The target was LYR motif-containing protein 2 from Neoptera, or possibly one domain of it. The site was a helical surface mixing hydrophobic and charged side chains, and the binder was a nanobody.

Target sequence: MSSKIPKNAMSLKQFMVHQEVLKLYRNFFRSLREVESPSDRQQLQKWVQADFRKYKHETDEVTIRNLIVNGERALKELRQSLALSRS

Starting nanobody: EVQLLESGGGEVQPGGSLRLSCAASGFYFYRAAMSWYRQAPGKQREWVSTINFIGSTFYAESVKGRFTISRDNAKNTLYLQMSSLRAEDTAVYYCAKPFFADDFRSVSVADYWGQGTLVTVKP

Folding the sequences together gives this model.
């Protein structure tokens, strides 16, 4: 039995939005495995790690929503570029 | 070869607005973090803002709430929307491509620089 209640306990809505952010970053790492240059891949991975570190404790819903919208666009652009370079 | 070309500078009254653009070529823009720096007369060049390839934005404390960095990957273009301009914002503004993700605020980490565009906020 927990002996204390966290001061900033996450609501169900906040939890679900947080799970979307985690899924977004996981998808970035998956796509970056397809970058052929090890140096380019590592640099991009460092940016994803830094971005995740910046936002992992974020609680402002508007900020998180904007992150997800921008991140999904950037991921789509990355994936499209990787698909074209394979063809 | 990496090329960065700033535009949109000019003279503006205090409280006014300007939009700077930076045309980029010679690298995969959509994979790059991009930054704005500025250098006032007689001062050292200082970091203003960065946008990473994911779209997350970072601002120097002196410009938060007044400046907005953005990018258009289809046009290979970086933007800086400046509003509520003050005399202390007078500077040459530089578009730059930072070298390392871990210390993008330092001028020493930028690989490539544009030639700059002058912003003058009249007294």
């Amino acid at each position: 039995m927990s002996s204390k209640i966290p001061k900033n306990a996450m609501s169900l809505k906040q939890f679900m939005v947080h799970q979307e952010v985690l899924k977004l970053y996981r998808n970035f790492f998956r796509s970056l495995r397809e970058v052929e240059s090890p140096s380019d891949r590592q640099q991009l991975q460092k940016w994803v790690q830094a971005d995740f570190r910046k936002y992992k404790h974020e609680t402002d819903e508007v900020t998180i929503r904007n992150l997800i919208v921008n991140g999904e666009r950037a991921l789509k652009e990355l994936r499209q570029s990787l698909a074209l370079s394979r063809s | 070869e990496v090329q960065l070309l700033e535009s949109g500078g000019g003279e503006v009254q205090p409280g006014g607005s300007l939009r700077l653009s930076c045309a980029a070529s010679g690298f995969y823009f959509y994979r790059a973090a991009m930054s704005w720096y500025r250098q006032a007369p007689g001062k050292q060049r200082e970091w203003v803002s960065t946008i990473n390839f994911i779209g997350s934005t970072f601002y120097a404390e002196s410009v938060k709430g007044r400046f907005t960095i953005s990018r258009d990957n289809a046009k290979n273009t970086l933007y800086l929307q400046m509003s509520s301009l003050r005399a202390e914002d007078t500077a040459v503004y530089y578009c730059a491509k930072p070298f390392f993700a871990d210390d993008f605020r330092s001028v020493s980490v930028a690989d490539y620089w544009g030639q700059g565009t002058l912003v003058t906020v009249k007294p």

Every structure and binding outcome here was computed, not measured. Numbering runs sequentially along each chain and follows no antibody scheme. All mutations were in the binder.

## Step 1: positions 52 and 57

Two CDR2 mutations came first: asparagine 52 to leucine and threonine 57 to aspartate. Asn52 had rested on target Trp47 and hydrogen-bonded to target Asp51, while the Thr57 backbone bonded to target Lys54.

This binder was expected to bind far less avidly than the start, which remained the running best. It could not be placed reliably on the target. Leucine's inability to hydrogen-bond through its side chain may have contributed.

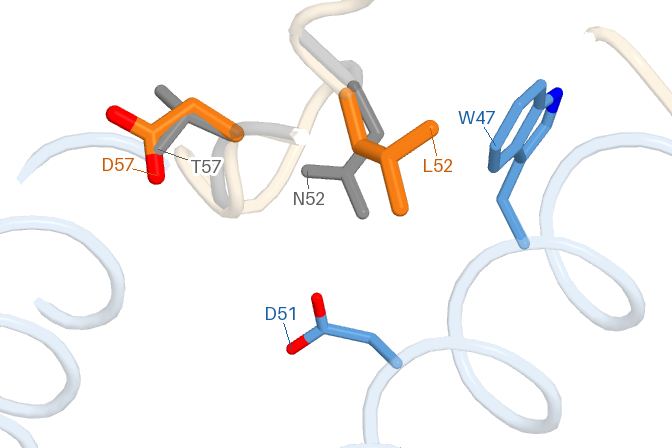
Asparagine 52 to leucine and threonine 57 to aspartate, overlaid on the earlier pose, with old side chains gray, new ones orange, and target Trp47 and Asp51 blue. These views use one predicted model apiece and draw its polar contacts as dashes; some don't hold up in repeat predictions, and the text doesn't count them.

## Step 2: positions 30 and 54

Tyrosine 30 to serine was paired with isoleucine 54 to leucine. In CDR1, Tyr30 had touched target Leu78 and hydrogen-bonded to target Ser81. In CDR2, Ile54 had nestled against target Phe28, Val48 and Asp51.

Predicted binding came out far weaker than for the running best. With no dependable pose, lost ring contacts could not be distinguished from a poor fit of leucine's different branching.

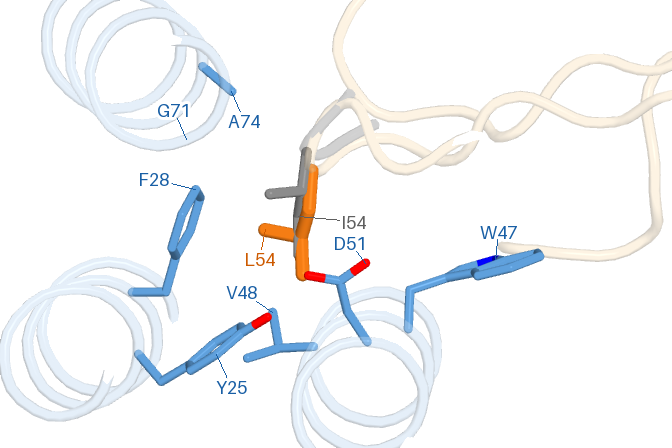
Isoleucine 54 to leucine, overlaid on the earlier pose near target Phe28, Val48 and Asp51.

## Step 3: positions 56 and 101

The mutations were serine 56 to glycine in CDR2 and alanine 101 to glycine in CDR3. Ser56 had hydrogen-bonded to target Asp51, and Ala101 had touched target Lys46 and Trp47.

The variant showed much poorer predicted binding, and its position was uncertain. The glycines removed both side chains and may also have loosened the loops.

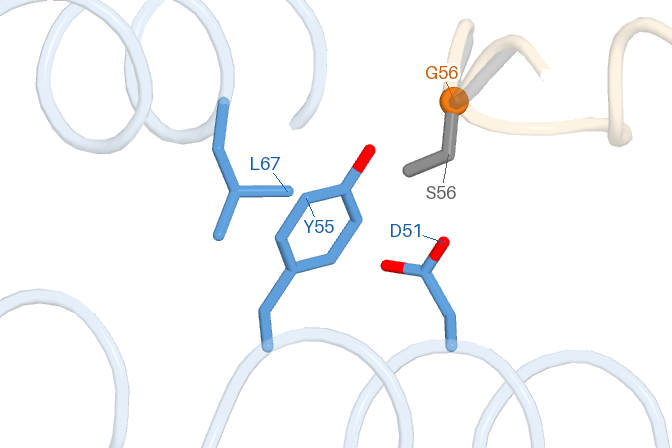
Serine 56 to glycine, overlaid on the earlier pose near target Asp51 and Tyr55.

## Step 4: positions 30 and 103

Tyrosine 30 to serine returned, now with aspartate 103 to leucine in CDR3. Tyr30 had lain against target Leu78 and Ser81, whereas Asp103 had no consistent target partner.

I judged the pair a clear loser, predicted to bind far worse. No trustworthy complex emerged. Asp103 might have supported the loop's shape, but the contacts could not show this.

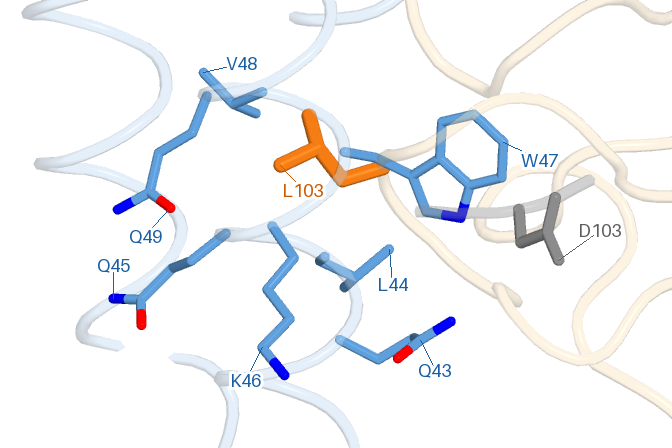
Aspartate 103 to leucine, overlaid on the earlier pose near target Gln43, Lys46 and Trp47.

## Step 5: positions 31 and 56

This step combined arginine 31 to tyrosine in CDR1 with serine 56 to aspartate. Arg31 had leaned on target Leu44, and Ser56 had bonded to target Asp51.

Relative to the running best, the modelled interaction became much weaker. The pose was unresolved, though repulsion between the new aspartate and target Asp51 was a plausible contributor.

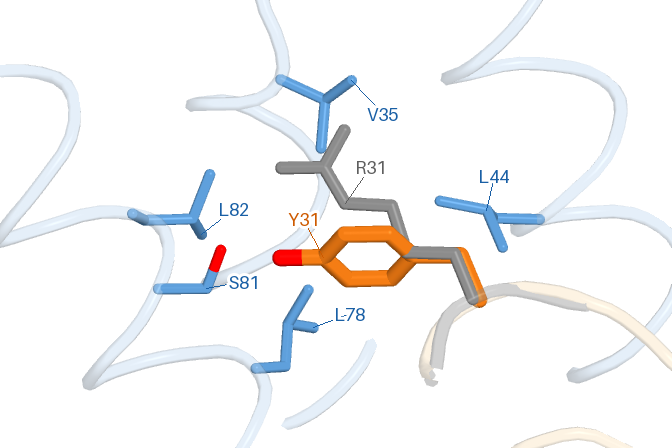
Arginine 31 to tyrosine, overlaid on the earlier pose near target Leu44 and Ser81.

## Step 6: positions 58 and 99

Phenylalanine 58 to tyrosine in CDR2 accompanied phenylalanine 99 to threonine in CDR3. Phe58 had lain against target Lys54, while Phe99 only grazed target Gln43.

This binder was expected to bind more avidly and became the running best. Tyr58 kept the lysine contact and added a hydrogen bond to target Asp51, while Thr99 still only grazed its neighbor. Elsewhere, binder Arg31 gained a hydrogen bond to target Ser81, and binder Tyr30 lost contact with target Leu78. A polar group at position 58 probably suited the charged patch, though neither mutation was tested alone.

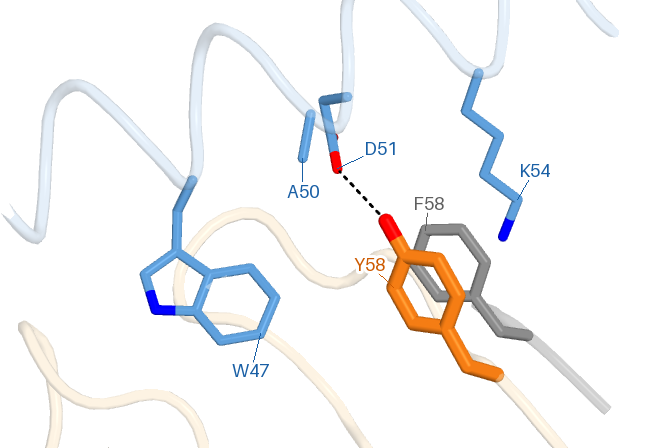
Phenylalanine 58 to tyrosine, beside target Trp47, Asp51 and Lys54.

## Step 7: positions 56 and 57

Serine 56 to arginine was combined with threonine 57 to aspartate. The old residues had hydrogen-bonded to target Asp51 and, through the backbone, target Lys54, respectively.

Computed binding came out far weaker than for the running best, with no reliable placement. Arginine's bulk may have outweighed any attraction to the target's aspartate, or Asp57 may have disturbed CDR2.

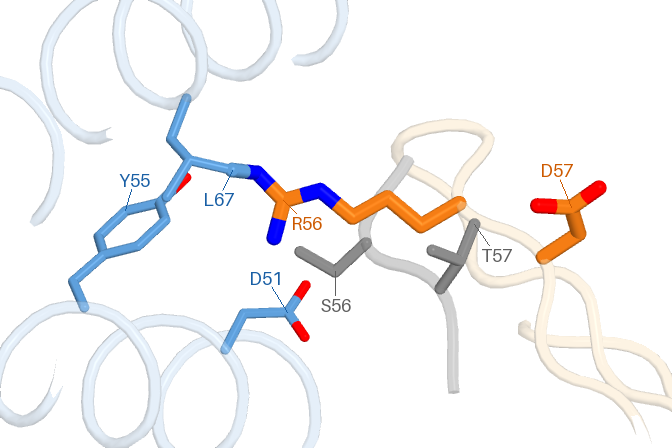
Serine 56 to arginine and threonine 57 to aspartate, near target Asp51, Tyr55 and Leu67.

## Step 8: position 30

Tyrosine 30 to serine was now made alone. In the running best, the ring rested against target Ser81.

The variant showed better predicted binding and was carried forward. Ser30 merely brushed target Glu77 and Ser81, and binder Ala101 lost its contact with target Lys46, so the contacts did not explain the gain. The result cast suspicion on binder Leu54 and Leu103 in steps 2 and 4, although the background had since changed.

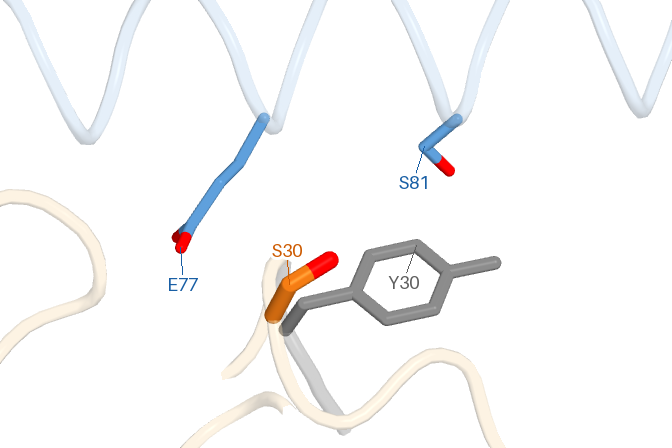
Tyrosine 30 to serine, beside target Glu77 and Ser81.

## Step 9: positions 52 and 56

Asparagine 52 to aspartate was paired with serine 56 to glycine. Both old side chains had hydrogen-bonded to target Asp51, and Asn52 also touched target Trp47.

I rated this a loser for predicted binding, by a wide margin. No convincing pose was found, perhaps because both hydrogen-bond donors had gone at once.

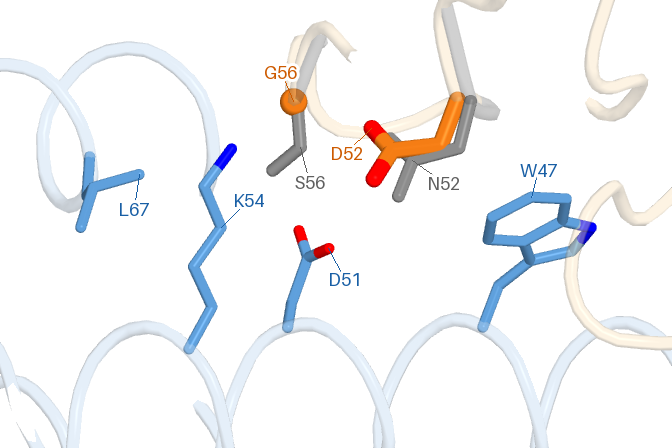
Asparagine 52 to aspartate and serine 56 to glycine, overlaid on the earlier pose near target Trp47 and Asp51.

## Step 10: position 52

Asparagine 52 to aspartate was tried by itself, putting a charge on the residue that met target Trp47 and Asp51.

Relative to the running best, it made the predicted interaction far weaker, again without a settled pose. Aspartate has nearly asparagine's shape, so chemistry was the likely cause: a donor facing the target's carboxylate had become a second negative charge.

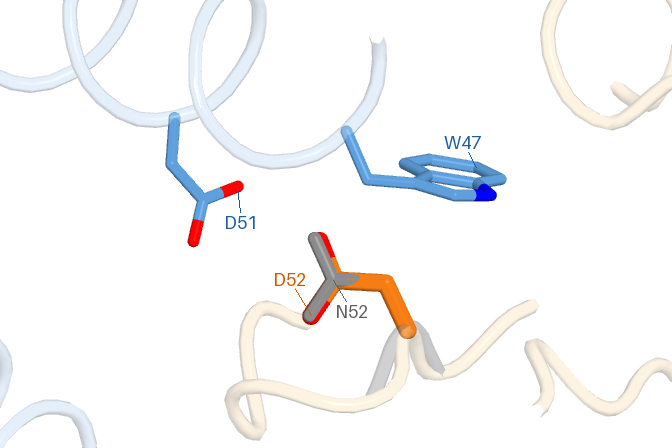
Asparagine 52 to aspartate, overlaid on the earlier pose beside target Trp47 and Asp51.

## Step 11: position 28

The mutation was tyrosine 28 to threonine in CDR1, where the ring had lightly touched target Ser81 and Ser85.

This binder was expected to bind about as avidly as the running best, and was not kept. Thr28 made no lasting target contact, suggesting that the ring had contributed little.

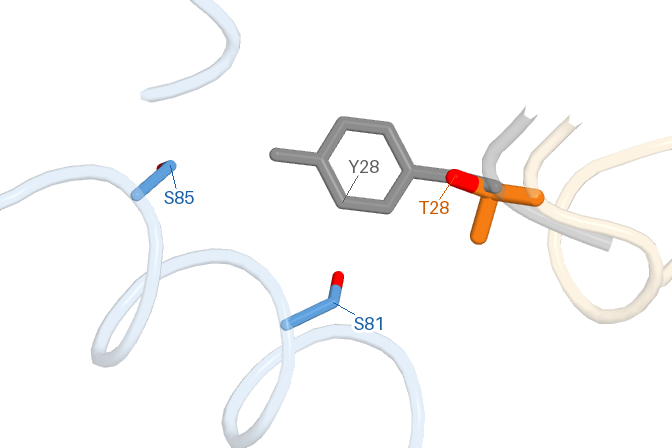
Tyrosine 28 to threonine, near target Ser81 and Ser85.

## Step 12: positions 58 and 98

Tyrosine 58 to aspartate came with proline 98 to isoleucine in CDR3. By now Tyr58 rested on target Trp47 and bonded to target Asp51, while Pro98 had no regular target contact.

Predicted binding came out stronger, making this the running best. Asp58 formed a salt bridge with target Lys54, and Ile98 settled against target Trp47. Binder Arg31 also gained contact with target Leu44, and the backbone of binder Phe100 hydrogen-bonded to target Gln43. Charge pairing and hydrophobic cover for the tryptophan could both have helped, but their shares were not separated.

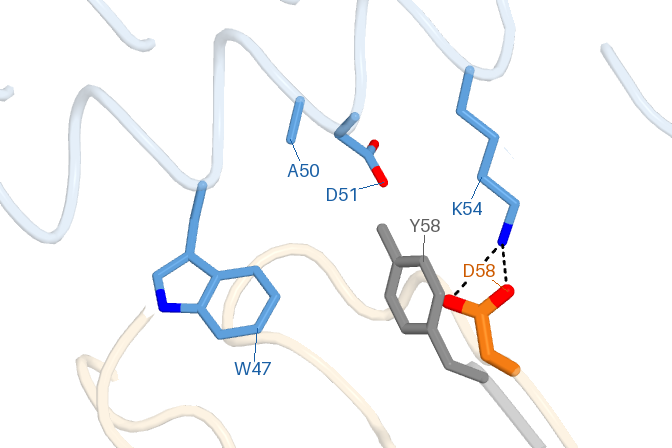
Tyrosine 58 to aspartate, beside target Trp47, Asp51 and Lys54.

## Step 13: position 52

Asparagine 52 to glycine removed the side chain that met target Trp47 and Asp51.

The variant showed far poorer modelled binding than the running best. Gly52 held no stable contact, and binder Ile54 came away from target Val48. Since deleting the amide hurt even without adding a charge, its own contacts probably mattered, consistent with the leucine and aspartate variants.

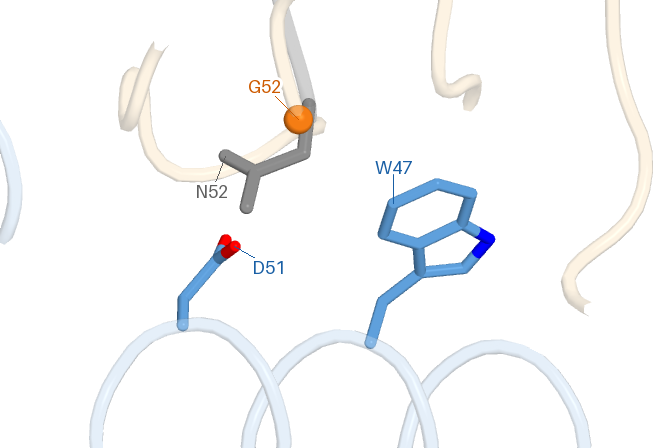
Asparagine 52 to glycine, beside target Trp47 and Asp51.

## Step 14: positions 54 and 99

Isoleucine 54 to tryptophan was joined by threonine 99 to arginine. Ile54 had fitted against target Phe28, Val48 and Asp51, and Thr99 now sat against target Gln43.

I counted the pair a heavy loser for predicted binding. Trp54 kept those neighbors and reached target Gly71, while Arg99 only skimmed target Gln43 and Trp47. Crowding by the larger ring or looser packing in CDR3 was possible, but the contacts did not settle the cause.

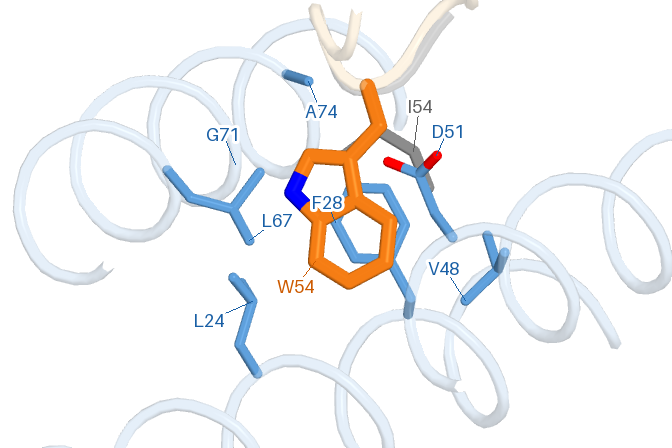
Isoleucine 54 to tryptophan, among target Phe28, Val48, Asp51 and Gly71.

## Step 15: positions 30 and 33

CDR1 received serine 30 to histidine and alanine 33 to tyrosine. Ser30 had scarcely reached target Ser81, while Ala33 lay against target Trp47.

Relative to the running best, the computed interaction became much weaker, and the binder's placement was uncertain. Tyrosine may not have fitted where a methyl group had met the tryptophan, though His30 could also have hurt.

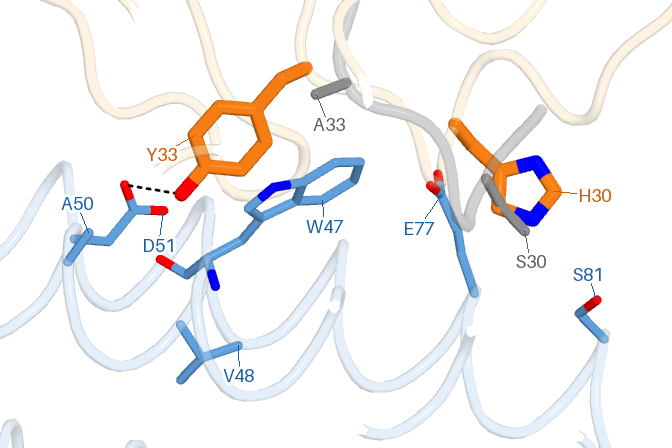
Alanine 33 to tyrosine and serine 30 to histidine, near target Trp47, Glu77 and Ser81.

## Step 16: positions 56 and 100

Serine 56 to phenylalanine accompanied phenylalanine 100 to glutamate in CDR3. Ser56 had hydrogen-bonded to target Asp51 and Tyr55. Phe100 had covered target Lys46, Trp47 and Ala50, with its backbone bonded to target Gln43.

This binder was expected to bind far less avidly than the running best. Phe56 touched target Asp51 and Lys54 without hydrogen bonds, and Glu100 made only glancing contact with target Gln43, Lys46 and Trp47. The lost bonds and aromatic packing probably outweighed binder Ala101's added contacts with target Lys46 and Trp47.

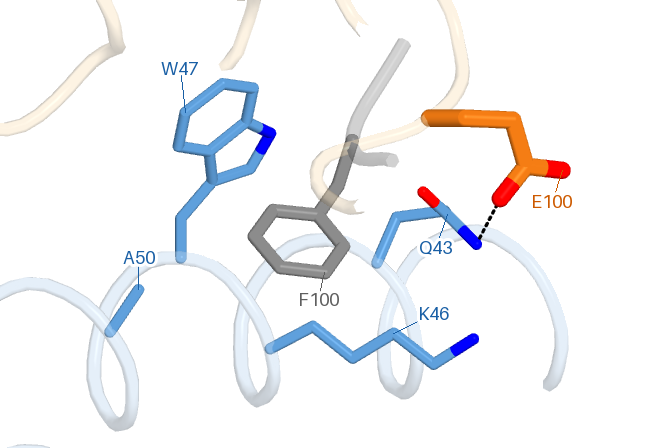
Phenylalanine 100 to glutamate, beside target Gln43, Lys46, Trp47 and Ala50.

## The best design and what the predictions favored

The step 12 design ranked best, with predicted binding far better than the start. It carried tyrosine 30 to serine, phenylalanine 58 to aspartate, proline 98 to isoleucine and phenylalanine 99 to threonine.

Final nanobody: EVQLLESGGGEVQPGGSLRLSCAASGFYFSRAAMSWYRQAPGKQREWVSTINFIGSTDYAESVKGRFTISRDNAKNTLYLQMSSLRAEDTAVYYCAKITFADDFRSVSVADYWGQGTLVTVKP

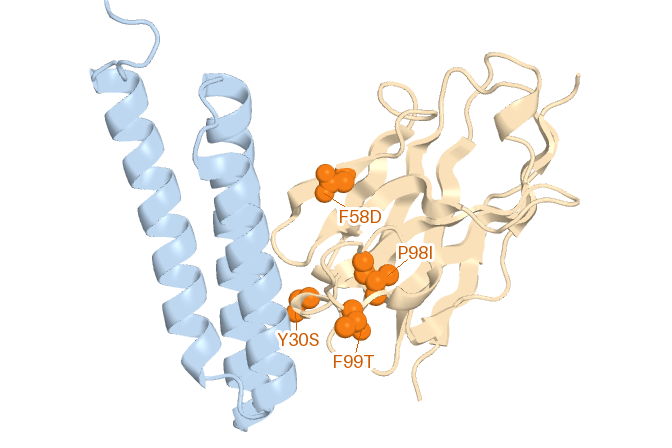
The final complex, with the target pale blue, the binder pale orange and side chains differing from the start as orange spheres.

The predictions favored surrounding target Trp47 with the binder's small Ala33 and hydrophobic Ile98, Phe100 and Phe104, while binder Phe53 and Ile54 covered target Phe28 and Val48. Target Asp51 was best served by neutral donors, binder Asn52 and Ser56, with the firmest evidence for Asn52. An acidic residue at binder position 58 suited target Lys54. At the edge, binder Arg31 hydrogen-bonded to target Ser81 and Ser85, and serine was preferred to tyrosine at binder position 30.

The predictions argued most directly against replacing binder Asn52. On the weaker evidence of paired mutations, they also disfavored bulk at binder positions 33 and 56, glycine or charge at 56, leucine or tryptophan at 54, acidic residues at 57 and 100, and leucine at 103.